# Mutating a minibinder against an ADF-H domain protein

The target was an ADF-H domain-containing protein from Euphyllophyta.

Target sequence: MANSASGMAVEDECKLKFLELKAKRNYRFIVFRIEGQQVVVDKLGCPDESYEDFTSSLPSDECRYAVFDFDFITTENCQKSKIFFIAWSPDTSIVRMKMVYASSKRQIQKGIGWNPSRTPSNRPQRNEL

Starting binder: QFEKFIAEAFEELLRSLSREIARVIEELFKALVEKLKKSSGKFEVWFYDEDNNEDFNAAVFVDNDNNHFEFEFFYEAQ

Predicted starting complex, target first:
């Protein structure tokens, strides 16, 4: 599979850390950033870090990608996990970088093995609040 | 004001999830919206529910100048 369709590569550490998160649950979150022509790991969150620790890791004037792991046990005593992929794009970011992050989103998803076999369904619903 | 908005805006999504998951999603989105309040902008979230084989995507746009948000929801089911 070619990871260079947009010219953006994904550093191997990104996939390795995400696989580690899924297998060992040893990170609360992983933050990724684009450096030059590749996506790299920016920060790893320990399991005891909070939502505030995660949001503090996101710059107010730069784009990022991230994964956040919510791990819980149901009332039926079943282990469950919900993993979120997040694309962060503040308006104070440089326009070119906002465009690069928007166009490279699928590359990082594929590169870390998010949902490699799935095709998204586009059924947008728009609300003005 | 943002607390009421978050609860109303995500109500449909949150009804399909367990109370614990719904609360975490609400708290995460609230924290992200509060962070974007100064700069405006957007964030986009995907999650995958392996138990129900469902994928969800939402985009949240925050316009601090007008105290305005927009949502886009996308669903994927097997």
């Amino acid at each position: 599979m070619a990871n260079s369709a947009s010219g953006m590569a994904v550093e191997d550490e990104c996939k390795l850390k995400f696989l580690e998160l899924k297998a060992k649950r040893n990170y609360r979150f992983i933050v990724f950033r684009i450096e030059g022509q590749q996506v790299v790991v920016d920060k790893l969150g320990c399991p005891d870090e909070s939502y505030e620790d995660f949001t503090s890791s996101l710059p107010s004037d730069e784009c990022r990608y991230a994964v956040f792991d919510f791990d819980f046990i149901t009332t039926e005593n079943c282990q469950k996990s919900k993993i979120f992929f997040i694309a962060w794009s503040p308006d104070t970011s440089i326009v070119r970088m906002k465009m690069v992050y928007a166009s490279s989103k699928r590359q990082i998803q594929k590169g870390i093995g998010w949902n490699p076999s799935r095709t998204p369904s586009n059924r947008p619903q728009r609300n003005e609040l | 004001q943002f607390e009421k908005f978050i609860a109303e805006a995500f109500e449909e999504l949150l009804r399909s999830l367990s109370r614990e998951i719904a609360r975490v999603i609400e708290e995460l989105f609230k924290a992200l919206v509060e962070k974007l309040k100064k700069s405006s902008g957007k964030f986009e979230v995907w999650f995958y529910d392996e138990d129900n084989n469902e994928d969800f995507n939402a985009a949240v746009f925050v316009d601090n100048d007008n105290n305005h948000f927009e949502f886009e929801f996308f669903y994927e089911a097997q």

All structures and outcomes here were computed from predicted models of the interface, not measured.

## Helix 2 and strand 1

The first design was I21Q+V45R. The binder's I21, in helix 2, had packed against target K82, and its V45, in strand 1, against target F84. The substitutions greatly reduced predicted affinity, and the starting binder was kept. No reliable pose emerged, possibly because both nonpolar contacts became polar, with a charge beside an aromatic ring.

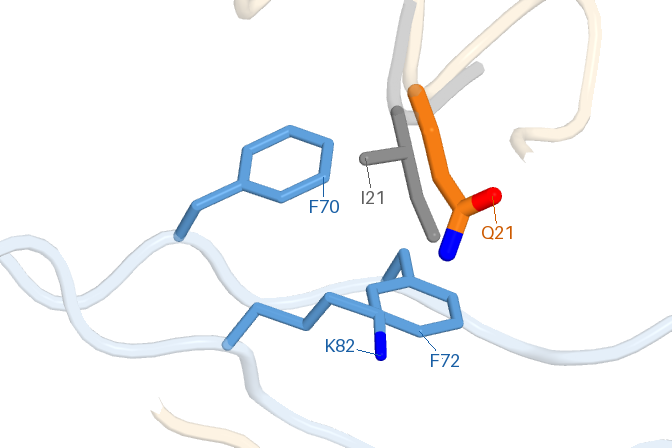
I21Q near target F70, F72 and K82, with the old side chain gray, the new one orange and target residues blue. Throughout, dashed lines are the polar contacts of just the one model drawn; only those that persist from model to model count as bonds in the text.

In V24S+L28F+A31S+W46I, binder V24 had touched target F70, L28 had touched F54, and A31 had grazed T55. W46 had paired its backbone with target F85 and packed against F85, K105 and W114. Predicted binding was better than that of the start, making this the best design so far, with all four mutations carried forward. F28 reached target Y51, F54, F68, F70, F84 and I86, while S24 kept F70 and S31 stayed peripheral. I46 retained its contacts except for W114, which now hydrogen-bonded to binder D55. Filling the aromatic pocket probably helped, though no mutation was isolated.

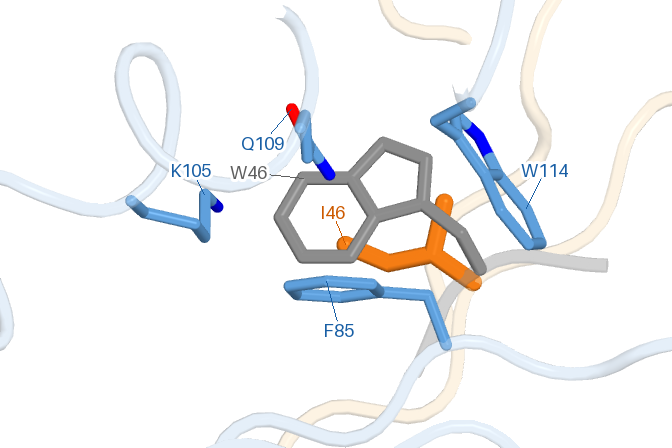
W46I beside target F85, K105, Q109 and W114.

F28I+Q78N changed that pocket residue and the binder's C-terminus, whose backbone had bonded to target R106. The variant was predicted to engage the target less strongly than the best design so far, and was dropped. I28 touched only target Y51 and F68, and N78 lay against N115. A smaller, branched side chain likely left the pocket underfilled.

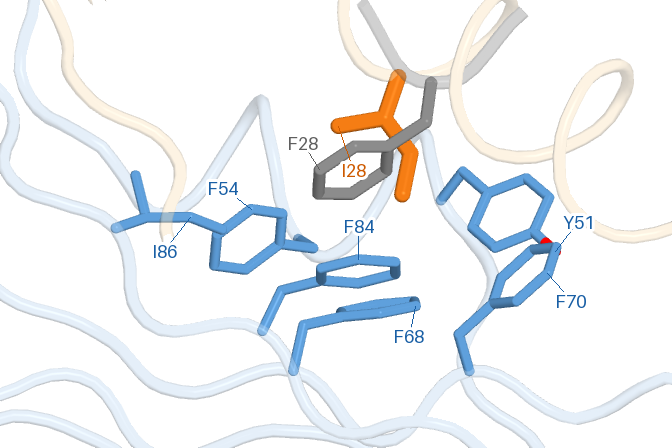
F28I among target Y51, F54, F68, F70, F84 and I86.

## Contacts along the helix and sheet

Next came E20R+E44D+Y48F+Q78M. Binder E20 had packed on target T74, and E44 had paired with the A87 backbone and formed a salt bridge with K105. Y48 had touched target N115 and made a backbone hydrogen bond to K82, as Q78 had to R106. With these mutations in place, predicted binding was far weaker, and none was kept. The pose was uncertain, so a charge reversal at 20 and a shorter reach toward K105 remained only possible causes.

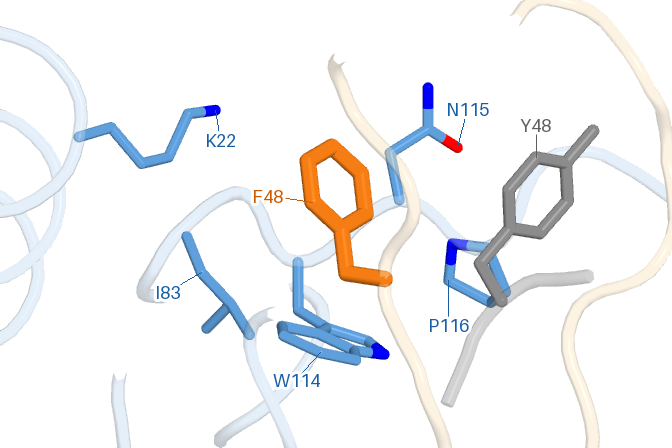
Y48F with target K22, I83, W114, N115 and P116.

L17F+F28I+L32I+D55N altered the binder's L17, which had no stable contact, the pocket residue F28, L32 against target T55 and W88, and D55, bonded to W114. Computed affinity fell sharply relative to the best design so far, which stood. I28 touched only target Y51, and binder Y48 lost its bond to K82. F17 made no lasting contact, I32 kept both partners, and N55 added a bond to target N115, again pointing to the underfilled pocket.

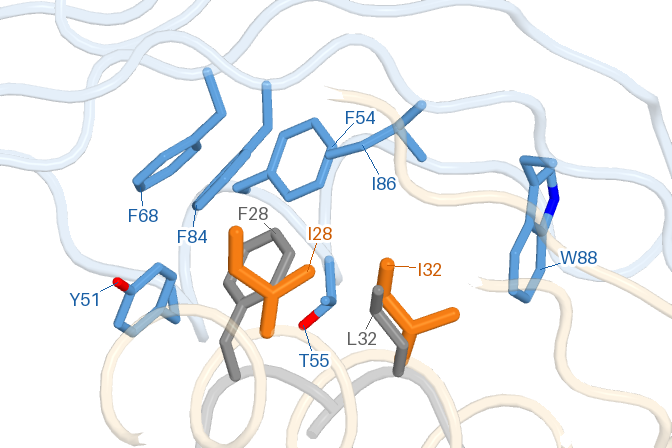
F28I and L32I with target Y51, F54, T55, F68, F84, I86 and W88.

F28Y+D49N added a hydroxyl to the binder's pocket ring and neutralized D49, which lacked a steady partner. Put simply, the model had this binder sticking much less tightly, and it was set aside. Y28 retained only target Y51, and N49 still found no partner. The hydroxyl may have been hard to bury among nonpolar side chains.

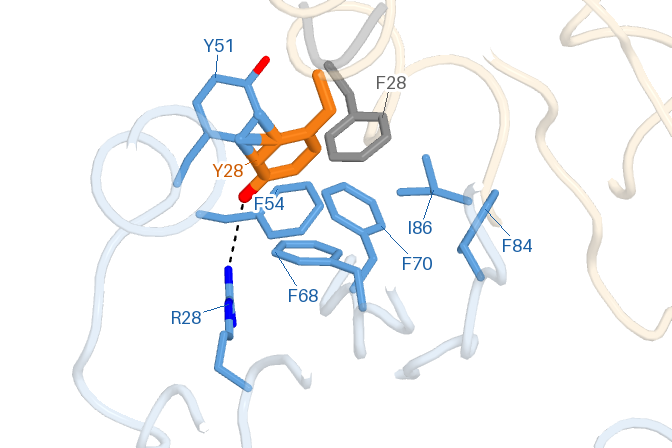
F28Y with target R28, Y51, F54, F68, F70, F84 and I86.

## Around the helix-to-strand turn

In L36G+A77L, binder L36 had packed against target W88 and P90, while A77 had only brushed R118. The substitutions strongly reduced predicted affinity and were discarded. No dependable pose was found. Glycine could have both removed the packing and loosened the end of helix 2.

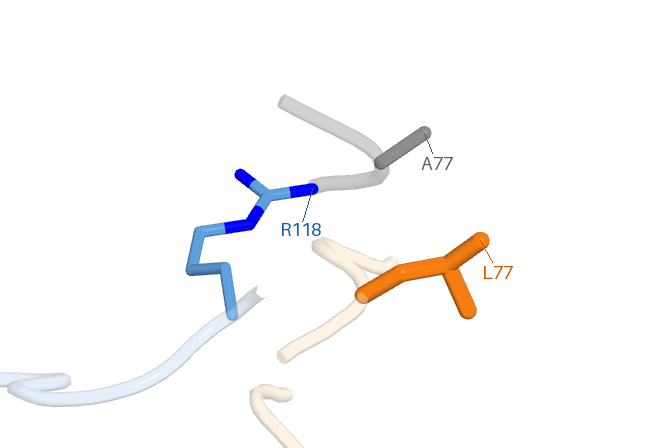
A77L near target R118, with the variant laid onto the earlier design's pose.

L17E+E20T+G41R+E44V changed the binder's noncontacting L17, E20 against target T74, the loop residue G41 skimming S89 to D91, and E44 at A87 and K105. Predicted binding was far worse than that of the best design so far, which was retained. The placement was too uncertain to read contacts. Valine could not form the K105 salt bridge, and the turn may have needed glycine's flexibility.

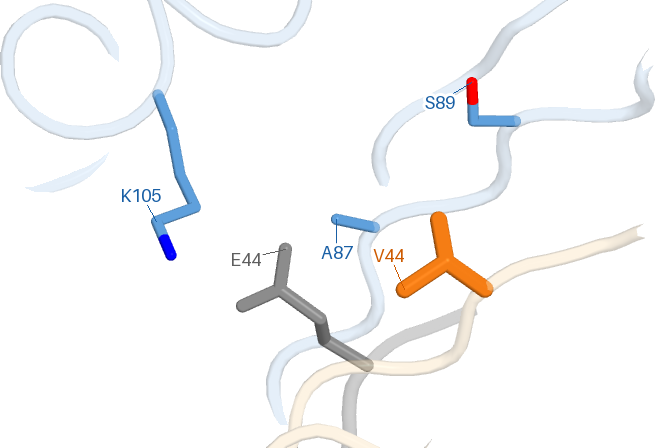
E44V near target A87, S89 and K105, with the variant laid onto the earlier design's pose.

Before I25V+S39F+K42E+N57Y, binder I25 had packed on target F70 and F84, and S39 on T92. K42 had paired with the S89 backbone, and N57 had grazed K105. The variant engaged the target much less strongly in the prediction and was not pursued. Without a trustworthy pose, reduced packing at 25 and crowding at 39 were only guesses.

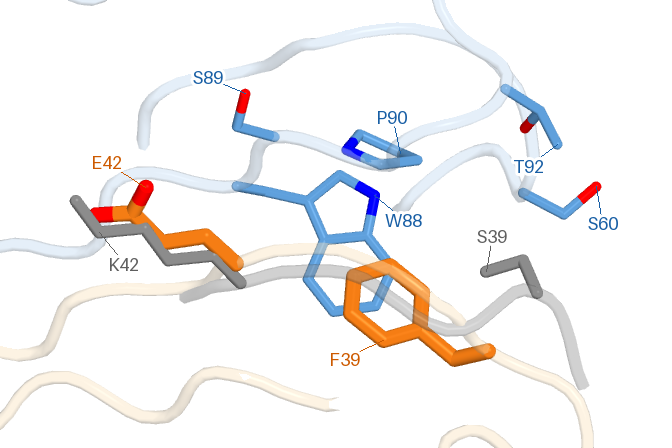
S39F and K42E with target S60, W88, S89, P90 and T92.

## The face of strand 1

V45I+I46E+F47W+N53G changed three consecutive strand residues and N53, which had no regular contact. Binder V45 had touched target F84, I46 had touched F85 and K105, and F47 had touched K82 and F84. With these in place, modelled binding was weaker, leaving the best design so far unchanged. I45 added target I86, W47 kept its partners, and E46 formed a salt bridge with K105 and hydrogen bonds to Q109 and W114. However, the pose shifted, and binder Y48 and D55 lost their hydrogen bonds. The new polar contacts may not have repaid the lost nonpolar packing on target F85.

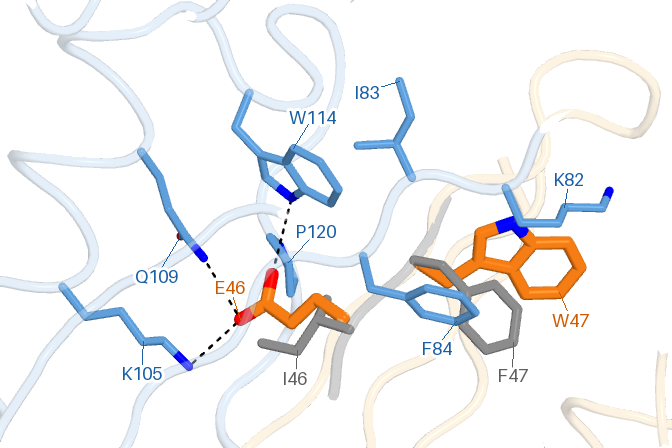
I46E and F47W with target K82, I83, F84, K105, Q109, W114 and P120.

In F43L+V45L, binder F43 had rested on target W88 and V45 on F84. Predicted affinity rose, and this became the best design so far, with both leucines carried forward. L43 made only glancing contacts, while L45 spanned target F84 and I86. Binder S31 gained packing on Y51 and a hydrogen bond to T55, and K35 reached L58, although F28 lost F84 and L32 lost T55 and W88. The pair may have let the helix settle differently. Reaching I86 was not sufficient in itself, since I45 had done that too.

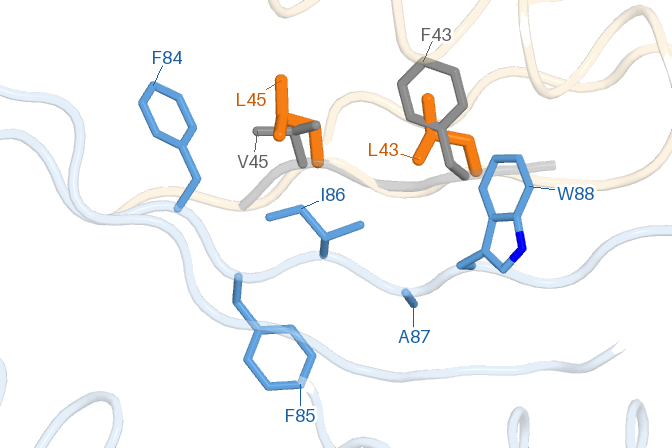
V45L and F43L with target F84, F85, I86, A87 and W88.

## Helix 2 and the neighboring loops

K35R+L36M changed binder K35, which had bonded to the backbone of target T55 and L58 and packed on both and on W88, and L36, also against W88. Put simply, the pair was predicted to make the binder stick less tightly, and it was dropped. R35 kept the bonds but lost L58 packing, and M36 added P90. Binder E27 and S31 stopped packing on target Y51, and E20 left F72, suggesting that the longer side chains nudged the helix.

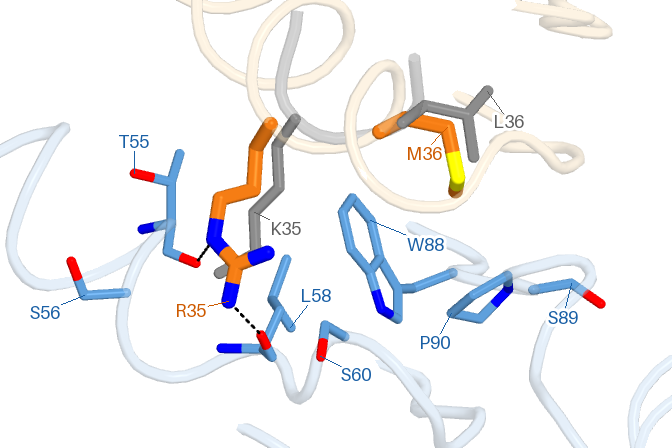
K35R and L36M with target T55, S56, L58, S60, W88, S89 and P90.

I25D+F28L+L32F+L45I altered the binder's nonpolar face: I25 on target F70 and F84, F28 in the pocket, L32 on F54, and L45 on F84 and I86. The substitutions sharply reduced computed affinity and were rejected. No pose was well supported. Burying aspartate against two phenylalanines was a likely cost, though it could not be separated from the other changes.

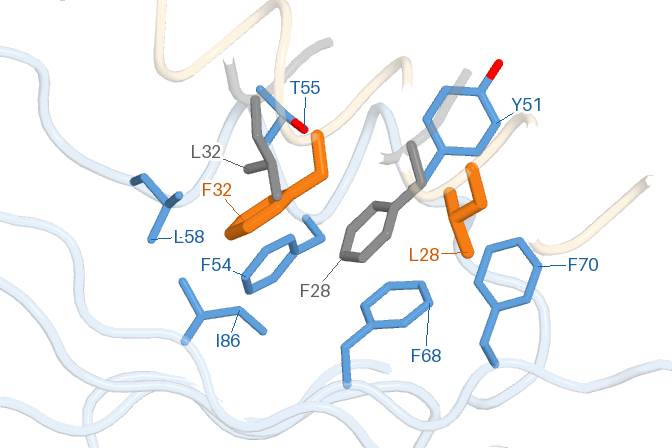
F28L and L32F with target Y51, F54, T55, L58, F68, F70 and I86, with the variant laid onto the earlier design's pose.

In E20V+S39K+S40K+G41H, binder E20 had packed on target F72 and T74. S40 had bonded backbone to backbone with D91, flanked by light contacts from S39 and G41. Predicted binding was far worse than that of the best design so far, which stayed. The complex had no convincing arrangement, perhaps because three bulky residues disturbed the compact turn.

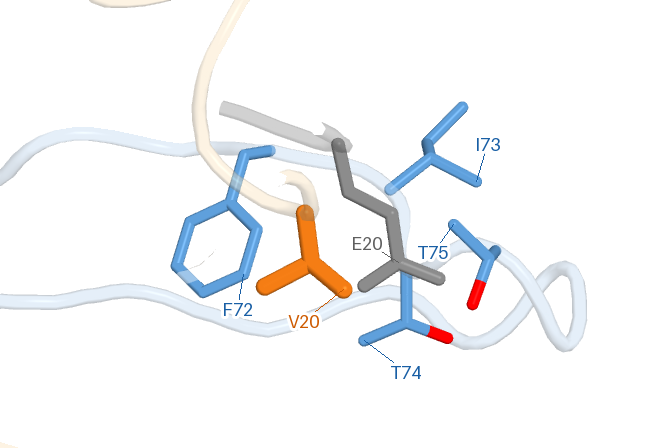
E20V with target F72, I73, T74 and T75.

I21V+Y48F trimmed binder I21, which had packed on target F72 and K82, and Y48, which had made a backbone hydrogen bond to K82. The variant was modelled to engage the target less strongly and was not kept. V21 held only F72, and F48 merely brushed its neighbors. Losing both contacts with K82 probably mattered, although removing a side-chain hydroxyl did not directly explain the loss of a backbone bond.

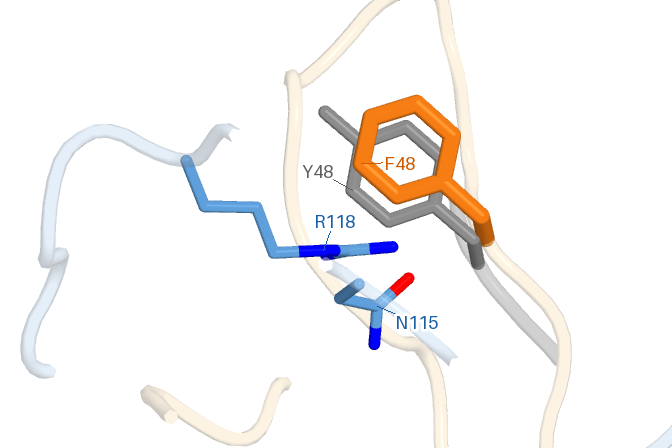
Y48F near target N115 and R118.

L32N+F47Y added polarity at binder L32, against target F54, and F47, against K82 and F84. With both in place, predicted binding was much weaker, and they were discarded. The pose was unresolved. An amide and a hydroxyl may have been costly to shield from water near those aromatic rings.

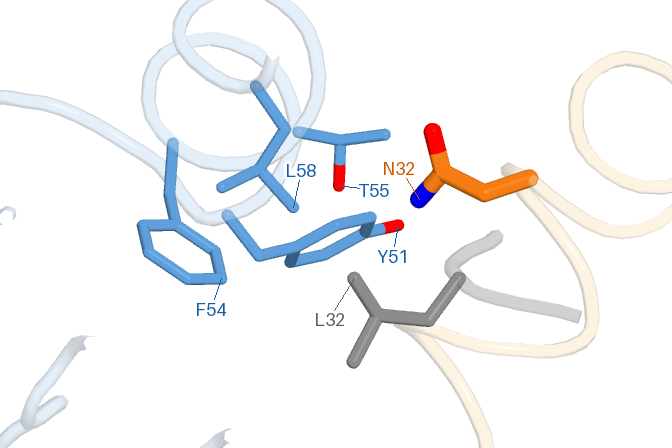
L32N with target Y51, F54, T55 and L58, with the variant laid onto the earlier design's pose.

E20D+E50Y shortened binder E20, which had lain on target F72 and T74, and replaced E50, a loop residue grazing R123. Predicted affinity fell steeply, and the best design so far remained. The pose shifted, D20 had no stable partner, and Y50 only skimmed target F18, K22, G113 and W114. Aspartate may have been too short to preserve glutamate's packing.

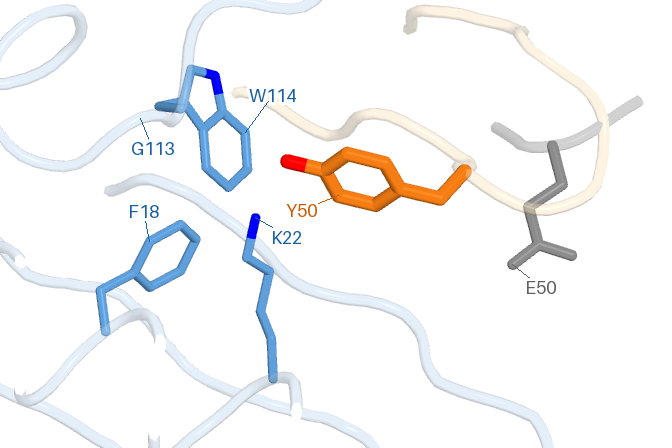
E50Y with target F18, K22, G113 and W114, with the old binder laid onto the new pose.

E20R+F28W changed the same binder glutamate and enlarged F28, which had touched target Y51, F54, F68 and F70. Put simply, this binder was expected to stick far less tightly, and it was dropped. R20 made only faint contacts. W28 added target F84 and I86, but binder L45 lost F84, S31 lost Y51, and K35 lost L58. Tryptophan may have crowded its neighbors, or the charge reversal may have been responsible.

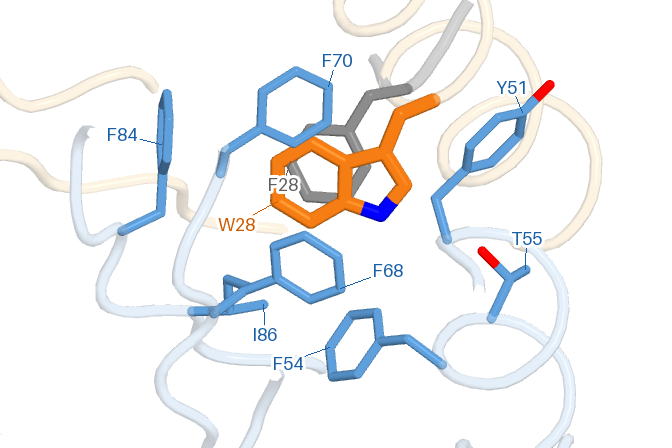
F28W among target Y51, F54, T55, F68, F70, F84 and I86.

## The whole interface

The best design overall carried V24S+L28F+A31S+F43L+V45L+W46I. It had a confidently modelled interface and far better predicted binding than the start.

Final binder: QFEKFIAEAFEELLRSLSREIARSIEEFFKSLVEKLKKSSGKLELIFYDEDNNEDFNAAVFVDNDNNHFEFEFFYEAQ

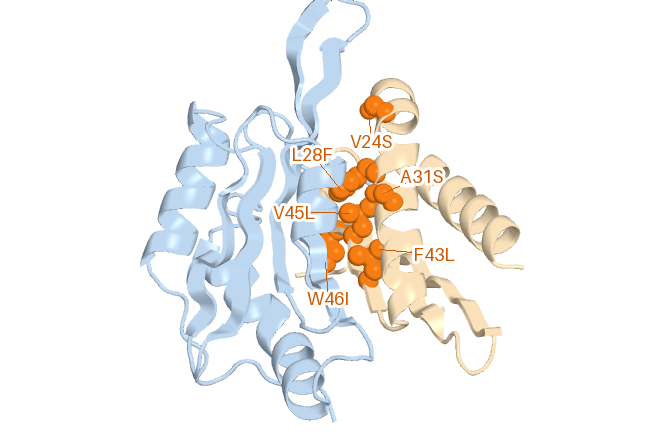
The final complex, with the target pale blue, the binder pale orange and side chains that differ from the start as orange spheres.

Because mutations always came in groups, preferences at single positions were inferences. The predictions favored a helix covering the target's aromatic patch, with phenylalanine at binder position 28 against target Y51, F54, F68 and F70. Around it they favored nonpolar I21, I25, L32 and L36, small serines at 24 and 31, E20 lying on target F72 and T74, and K35 bonding to the backbone of target T55 and L58.

They also favored backbone pairing of binder residues 40, 42, 44 and 46 with target D91, S89, A87 and F85. On that strand, the preferred side chains were E44 for the salt bridge to target K105, aliphatic residues at 43, 45 and 46, F47 against target K82 and F84, and Y48. The predictions argued against charged or polar replacements in the nonpolar face, a smaller, larger or hydroxylated ring substitute at 28, replacing E20, and bulky residues in the turn at 39 to 41.